# Tuning a minibinder against a Halomonas chromosome segregation ATPase

The target is a chromosome segregation ATPase from Halomonas, or possibly one domain of it: MRKHMKPGYTLTFGTLVLLLGGCASTGDPREGGLFGGVQGLSSGTYDQRVREREDRLAALRDTQSELAEERQSLDHSRAGAERQLAVETRRLADLQGDTSQLRAELNRLSAEQGVQDSRVAGLRERLESLQAGMDRQQNALDALEGSGVSDTELDRRRRELLAQREALREEYDLLMSLTLDLAR

The starting design is a 63-residue minibinder: MEELRKKAKELARKYPSNGDVKEAARLVLEDLGDEISSFTDTEIRILALMIKREIRKAKEEAE

Here is the predicted structure of the unmutated complex.
């Protein structure tokens, strides 16, 4: 067997060791060739190499299995994060609509009671500022939806926006209560 | 007025969150009945906004 590849190939364990079902040889003279020497000398080393290859293949299969399980877990986590982002977007849209309606009622109240109450002007300005804050958050949620960031970053940014939405909601609740008090 | 707001909020939390929020708010206003009989139309519309917000909060908590 020459394969010197070399063979060495040769002596070494020859390569053409083939297939064989167990056949032949290396190229080495004194070293035993195609017949007894090569097979006898290389059989222990061949068994060790086969076991090492089998161990590496088993390790690769285990790694591939672990990666496949991790991918499936990450896919489920991302789907959940995207659903939560959609829920937060819908809730913000509801709050924006409620703010718009409250602004309309404040305008109606102002017309009914006459114009010049400084409390009406103050509430109107705060409601306009609140609406602007909600519009900015809607833009941030839209940008996050299209961002392609990692699942961990998506969740982190979503939670930050949730905290901001809660502050906007608290301001809405306060302004609502003040508007109702003004109406009485 | 604060007592009325508390009662309205409690009633809003009792209505099913699956239904139309606007209809649920109307039902809460009916349950308040005589307690709001002296309110102007504008006051009732503002109170309805408060009730609608409370119903939405309850829906969000259930989600």
């Amino acid at each position: 067997m020459r394969k010197h590849m070399k063979p060495g190939y040769t002596l070494t364990f020859g390569t053409l060791v083939l297939l064989l079902g167990g056949c032949a040889s290396t190229g080495d003279p004194r070293e035993g060739g195609l017949f007894g020497g090569v097979q006898g000398l290389s059989s222990g080393t061949y068994d060790q190499r086969v076991r090492e290859r089998e161990d590496r293949l088993a390790a690769l299969r285990d790694t591939q299995s672990e990666l496949a399980e991790e991918r499936q877990s990450l896919d489920h986590s991302r789907a959940g994060a995207e659903r939560q982002l959609a829920v937060e977007t819908r809730r913000l849209a509801d709050l924006q609509g409620d703010t718009s309606q409250l602004r309309a009622e404040l305008n109606r109240l102002s017309a009914e009671q006459g114009v010049q109450d400084s409390r009406v002007a103050g509430l109107r300005e705060r409601l306009e500022s609140l609406q602007a804050g909600m519009d900015r958050q809607q833009n941030a949620l839209d940008a996050l939806e299209g961002s392609g960031v990692s699942d961990t970053e998506l969740d982190r940014r979503r939670r930050e926006l949730l905290a901001q939405r809660e502050a906007l909601r608290e301001e809405y609740d306060l302004l609502m209560s003040l508007t109702l008090d003004l109406a009485r | 007025m604060e007592e009325l707001r508390k009662k309205a909020k409690e009633l809003a939390r009792k209505y099913p969150s699956n239904g139309d929020v606007k209809e649920a708010a109307r039902l809460v206003l009916e349950d308040l009945g005589d307690e709001i009989s002296s309110f102007t139309d504008t006051e009732i519309r503002i109170l309805a906004l408060m009730i609608k917000r409370e119903i939405r909060k309850a829906k969000e908590e259930a989600e």

The site spans two helical stretches of the target, roughly R91 to Q113 and R165 to A183, plus the terminal R184. Hydrophobic residues such as L102, L109, M176 and L180 lie among charges of both signs. The binder lays its third helix along this surface.

All structures and binding outcomes here are computational estimates, not measurements. Each mutant is made from, and compared with, the incumbent, the best design so far.

## 1. R45Q and K52E

R45Q with K52E leaves predicted affinity about the same, so the starting design stays. On binder helix 3, Q45 still touches target E105, but gives up both a salt bridge to it and a repulsive approach to target R108. E52 loses a hydrogen bond to target Q101 and brings negative charge near D98. These gains and losses may offset each other.

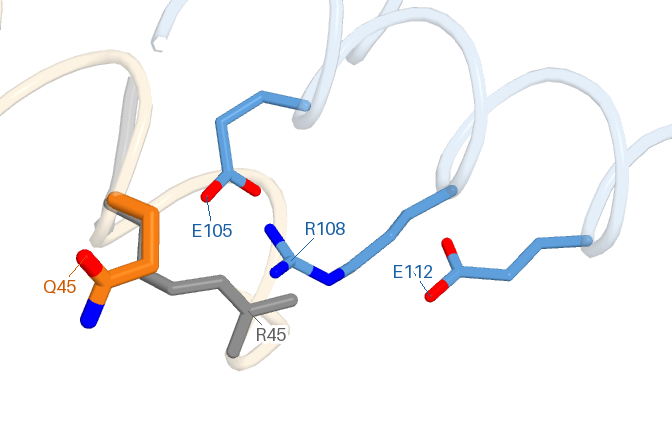
Binder change R45Q beside target E105, R108 and E112, with the old side chain gray, the new one orange and target residues blue. Throughout, dashed lines are the polar contacts of just the one model drawn; the text follows the consensus of the predictions, so the two can differ.

## 2. L4I and R53S

With L4I and R53S, predicted affinity rises, and this mutant becomes the incumbent. Position 4, in binder helix 1, makes no steady target contact either way. In helix 3, R53 rests against target L95 and Y172 and pairs with D98, whereas the small S53 hydrogen-bonds to D173. Target R169 also gains a salt bridge with binder E60 and is no longer close to binder K57's positive charge. Serine may let its neighbors settle more favorably, though neither change is tested alone.

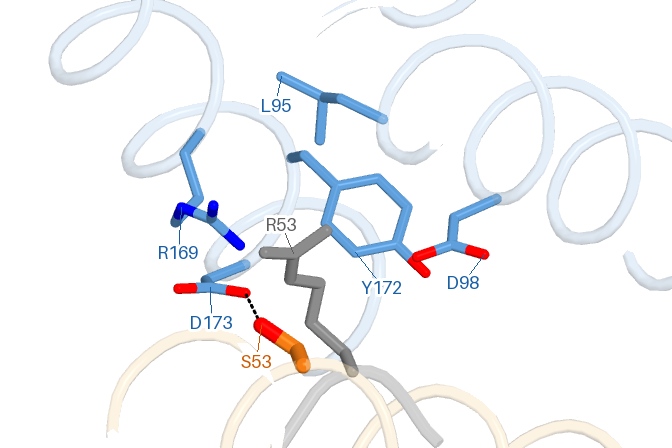
Binder change R53S among target L95, D98, R169, Y172 and D173.

## 3. R5F and L49A

R5F with L49A is predicted to diminish binding, and both are dropped. In binder helix 1, F5 trades arginine's hydrogen bond to the target S177 backbone and salt bridge to D181 for contact with L180. In helix 3, A49 loses leucine's packing against target Q101 and L102 and only grazes Y172 and M176. An underfilled center is one plausible cause.

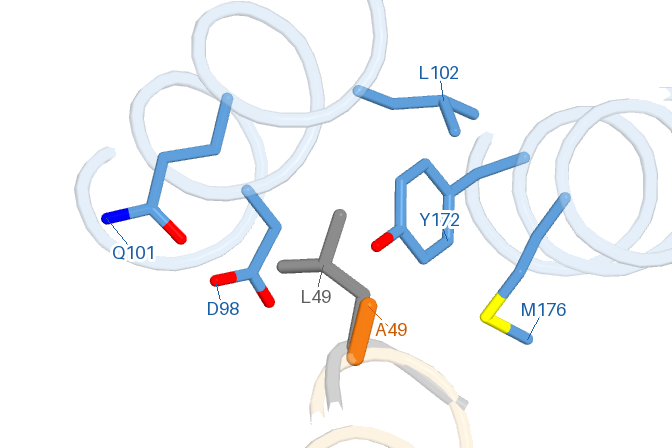
Binder change L49A with target D98, Q101, L102, Y172 and M176.

## 4. R5W and R56H

Predicted affinity falls sharply with R5W and R56H, so the incumbent stands. Binder W5, like F5, exchanges polar contacts for packing against target L180. Binder H56 hydrogen-bonds to target D98 but lacks arginine's salt bridges to D94 and D98. Histidine is shorter and mostly neutral, probably a poorer match for this acidic patch.

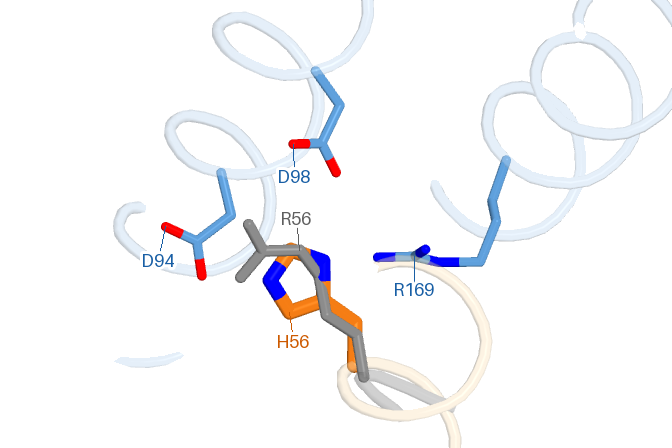
Binder change R56H near target D94, D98 and R169.

## 5. L47P and E63D

The predicted effect of L47P and E63D is strongly negative, and neither is kept. At the binder's tail, D63 retains the salt bridge to target R91. Binder P47 touches target L180 more than leucine does, but proline cannot donate a backbone hydrogen bond and may distort helix 3. That would fit the loss of other binder contacts with target D181, A183 and R184.

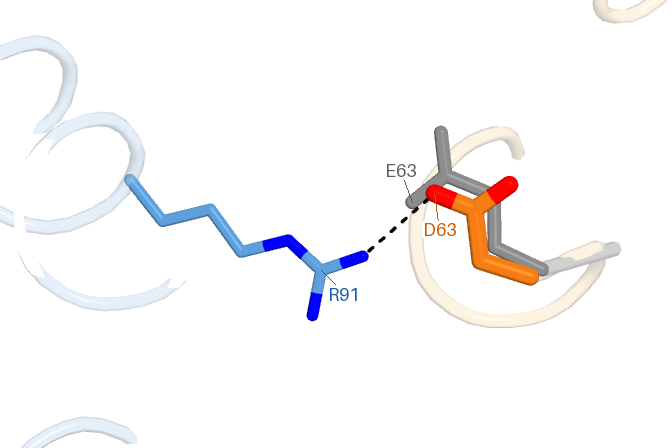
Binder change E63D next to target R91.

## 6. S53W and E60Y

S53W and E60Y together lower predicted affinity and are set aside. Binder W53 keeps a hydrogen bond to target D173 and adds packing against L95, R169 and Y172. Binder Y60 hydrogen-bonds to target R91 and D94, but forfeits glutamate's salt bridges to R91, R165 and R169. The added packing seems not to repay the lost charge pairing, or bulk at 53 may itself be costly.

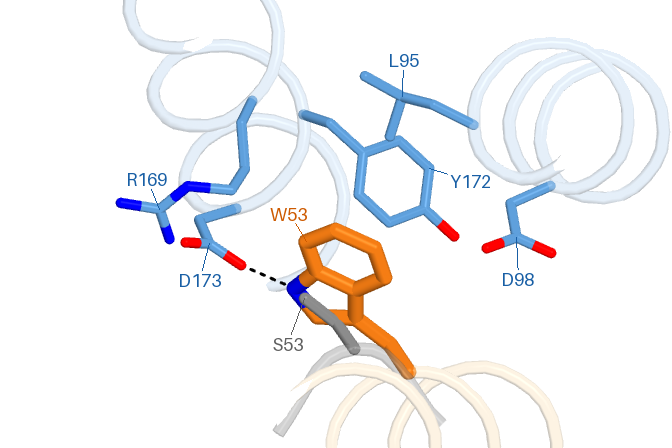
Binder change S53W among target L95, D98, R169, Y172 and D173.

## 7. P16M and T42I

P16M with T42I is predicted to boost binding, making this mutant the incumbent. Early in binder helix 3, I42 gives up threonine's hydrogen bond to target E112 and lies against R108 as well as L109. A larger nonpolar group plausibly suits the leucine and the arginine's hydrocarbon stem. Binder position 16 has no steady target contact, but replacing its proline could affect the fold, so the credit cannot be divided.

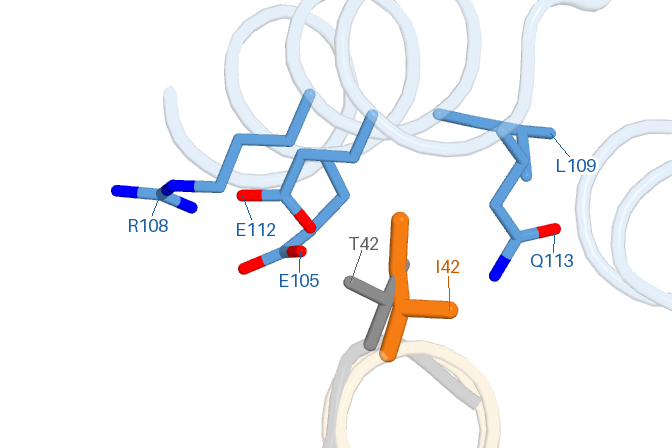
Binder change T42I with target E105, R108, L109, E112 and Q113.

## 8. R45K and A48F

The predicted effect of R45K and A48F is neutral, and the incumbent remains. Binder K45 loses the salt bridge to target E105 and still sits near R108, while F48 finds no steady partner on the target. Elsewhere, binder D41 gains a salt bridge to target R108, which may compensate.

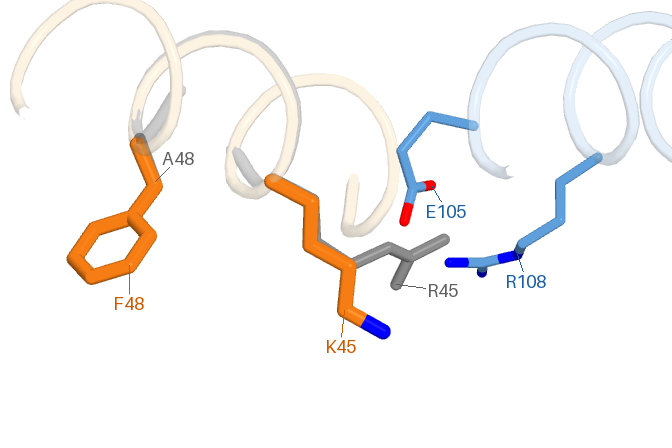
Binder changes R45K and A48F with target E105 and R108.

## 9. K52D and E63R

With K52D and E63R, predicted affinity falls steeply, and the mutant is discarded. Binder D52 loses lysine's salt bridge to target D98 and hydrogen bond to Q101. Binder R63 only brushes target R91, with which glutamate pairs. Both reversals remove an attraction. Since K52E was tolerated in mutant 1, position 63 may matter more, although K52 had no bridge to D98 to lose then.

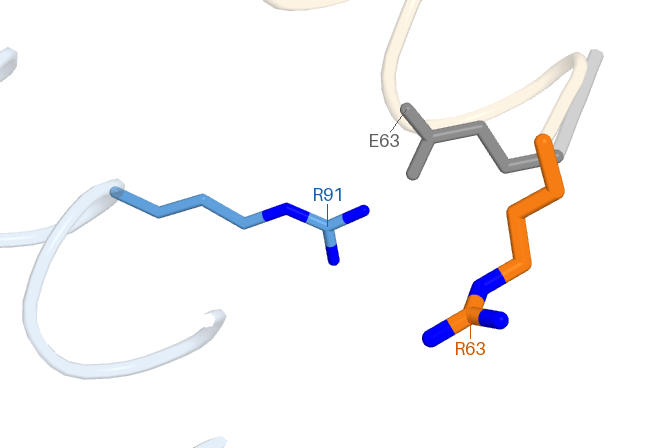
Binder change E63R next to target R91.

## 10. R5I and L27I

Predicted affinity holds steady with R5I and L27I, and neither is adopted. Binder I5 exchanges polar contacts with target S177 and D181 for packing against L180. Position 27, in binder helix 2, has no steady target contact. R5 therefore looks replaceable, which points toward L49A and R56H as the likelier costs in mutants 3 and 4.

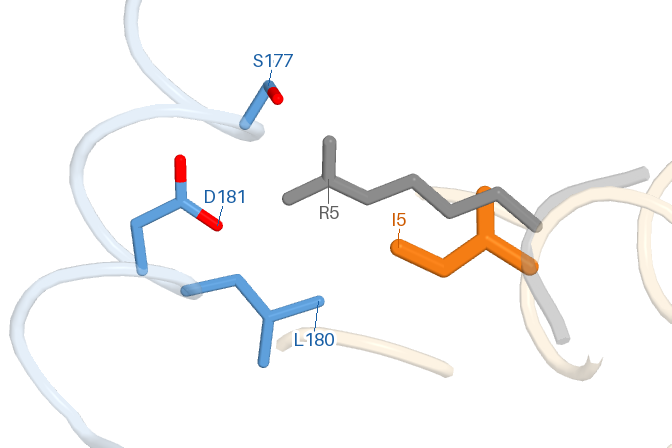
Binder change R5I beside target S177, L180 and D181.

## 11. I42Y and R56M

I42Y with R56M has a negative predicted effect, so the incumbent holds. Binder Y42 reaches target E105, L109 and A183 and hydrogen-bonds to the E105 backbone, but leaves R108. The uncharged binder M56 loses the salt bridges to target D94 and D98. As in mutant 4, losing positive charge here is a likely cost, though tyrosine may contribute.

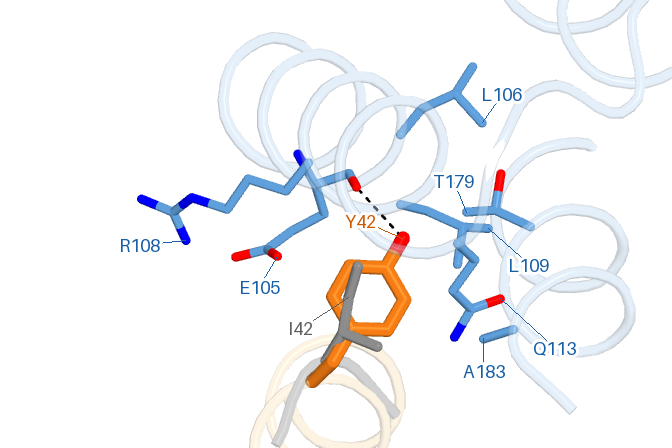
Binder change I42Y with target E105, L106, R108, L109, Q113, T179 and A183.

## 12. R5Y and E43Y

R5Y and E43Y make little difference to predicted affinity and are not carried forward. Binder Y5 has no steady target contact. Binder Y43 loses the salt bridge to target R184, but still lies against A183 and R184 and adds L180. Packing may be able to stand in for charge pairing at this end of the site.

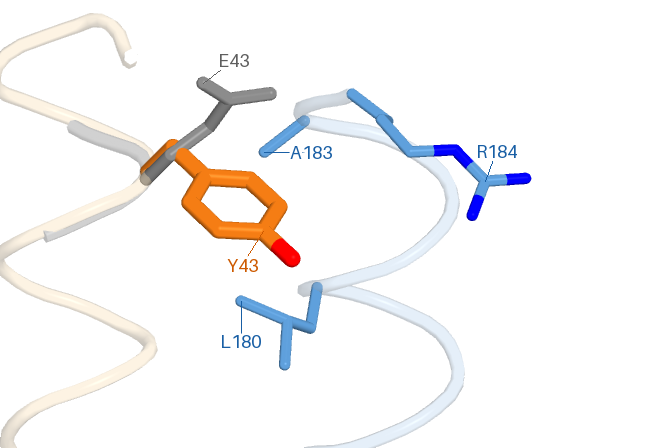
Binder change E43Y near target L180, A183 and R184.

## 13. R45Y and L49G

R45Y with L49G is predicted to diminish binding greatly, and both are dropped. Binder Y45 touches target E105 without a salt bridge, a loss tolerated earlier. Binder G49 has no side chain to reach target Q101 and L102, and nearby K52 loses its bonds to target D98 and Q101. Glycine also tends to destabilize helices, so position 49 is the likelier cause.

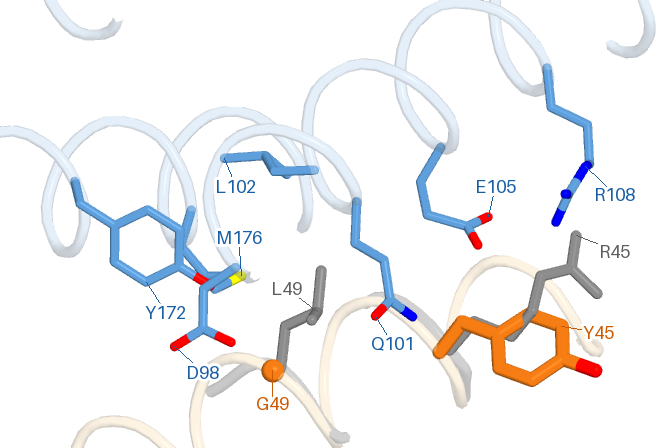
Binder changes L49G and R45Y with target D98, Q101, L102, E105, R108, Y172 and M176.

## 14. M1N and M50F

Predicted affinity falls with M1N and M50F, leaving the incumbent in place. At the binder's N terminus, the short, polar N1 loses methionine's packing against target L180 and R184. Binder F50 touches target M176 as methionine does, while binder E54 now approaches the similarly acidic target D173. Lost packing and added repulsion could each contribute.

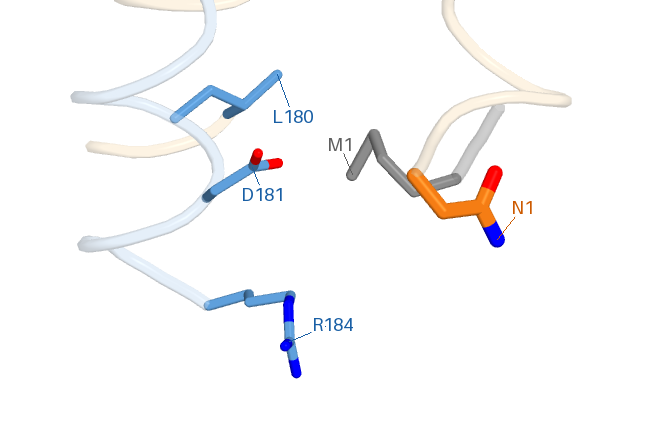
Binder change M1N beside target L180, D181 and R184.

## 15. R13K and R45K

With R13K and R45K, predicted affinity is essentially unchanged, and the incumbent stays. Position 13, in binder helix 1, makes no steady target contact. As in mutant 8, binder K45 loses the salt bridge to target E105 while binder D41 gains one to target R108, again suggesting an even trade.

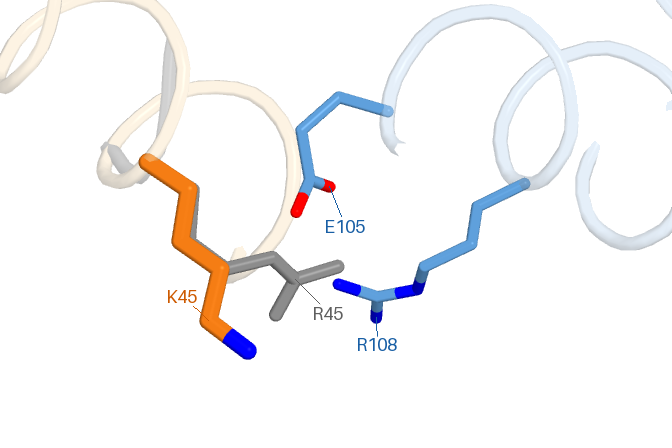
Binder change R45K with target E105 and R108.

## What this target wants from a binder

The best design is mutant 7, which carries L4I, P16M, T42I and R53S and is predicted to bind far better than the start: MEEIRKKAKELARKYMSNGDVKEAARLVLEDLGDEISSFTDIEIRILALMIKSEIRKAKEEAE

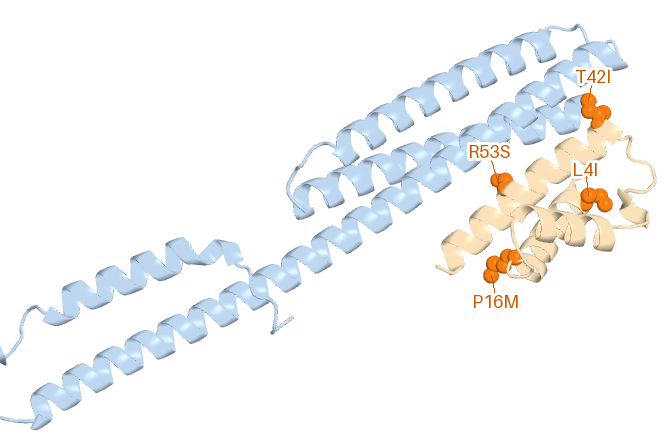
The final complex, with the target pale blue, the binder pale orange and side chains that differ from the start as orange spheres.

The predictions favor an intact third helix with nonpolar side chains along its first half: I42 against target R108 and L109, and a leucine-sized residue at 49 against target Q101 and L102. Binder I46, which was never varied, adds packing, as do M50 and, outside the helix, M1.

Farther along, they favor complementary charges. Binder K52 and R56 face the acidic patch at target D94 and D98, while binder E60 and E63 face the basic patch at target R91, R165 and R169. Among them, a small polar residue at binder position 53 appears to suit target D173. Binder positions 5, 43 and 45 look more forgiving.

The predictions argue against proline within helix 3, shrinking L49, neutralizing R56 or E60, and the pairs K52D with E63R and M1N with M50F. Because every mutant carries two changes, these preferences for single positions remain inferences.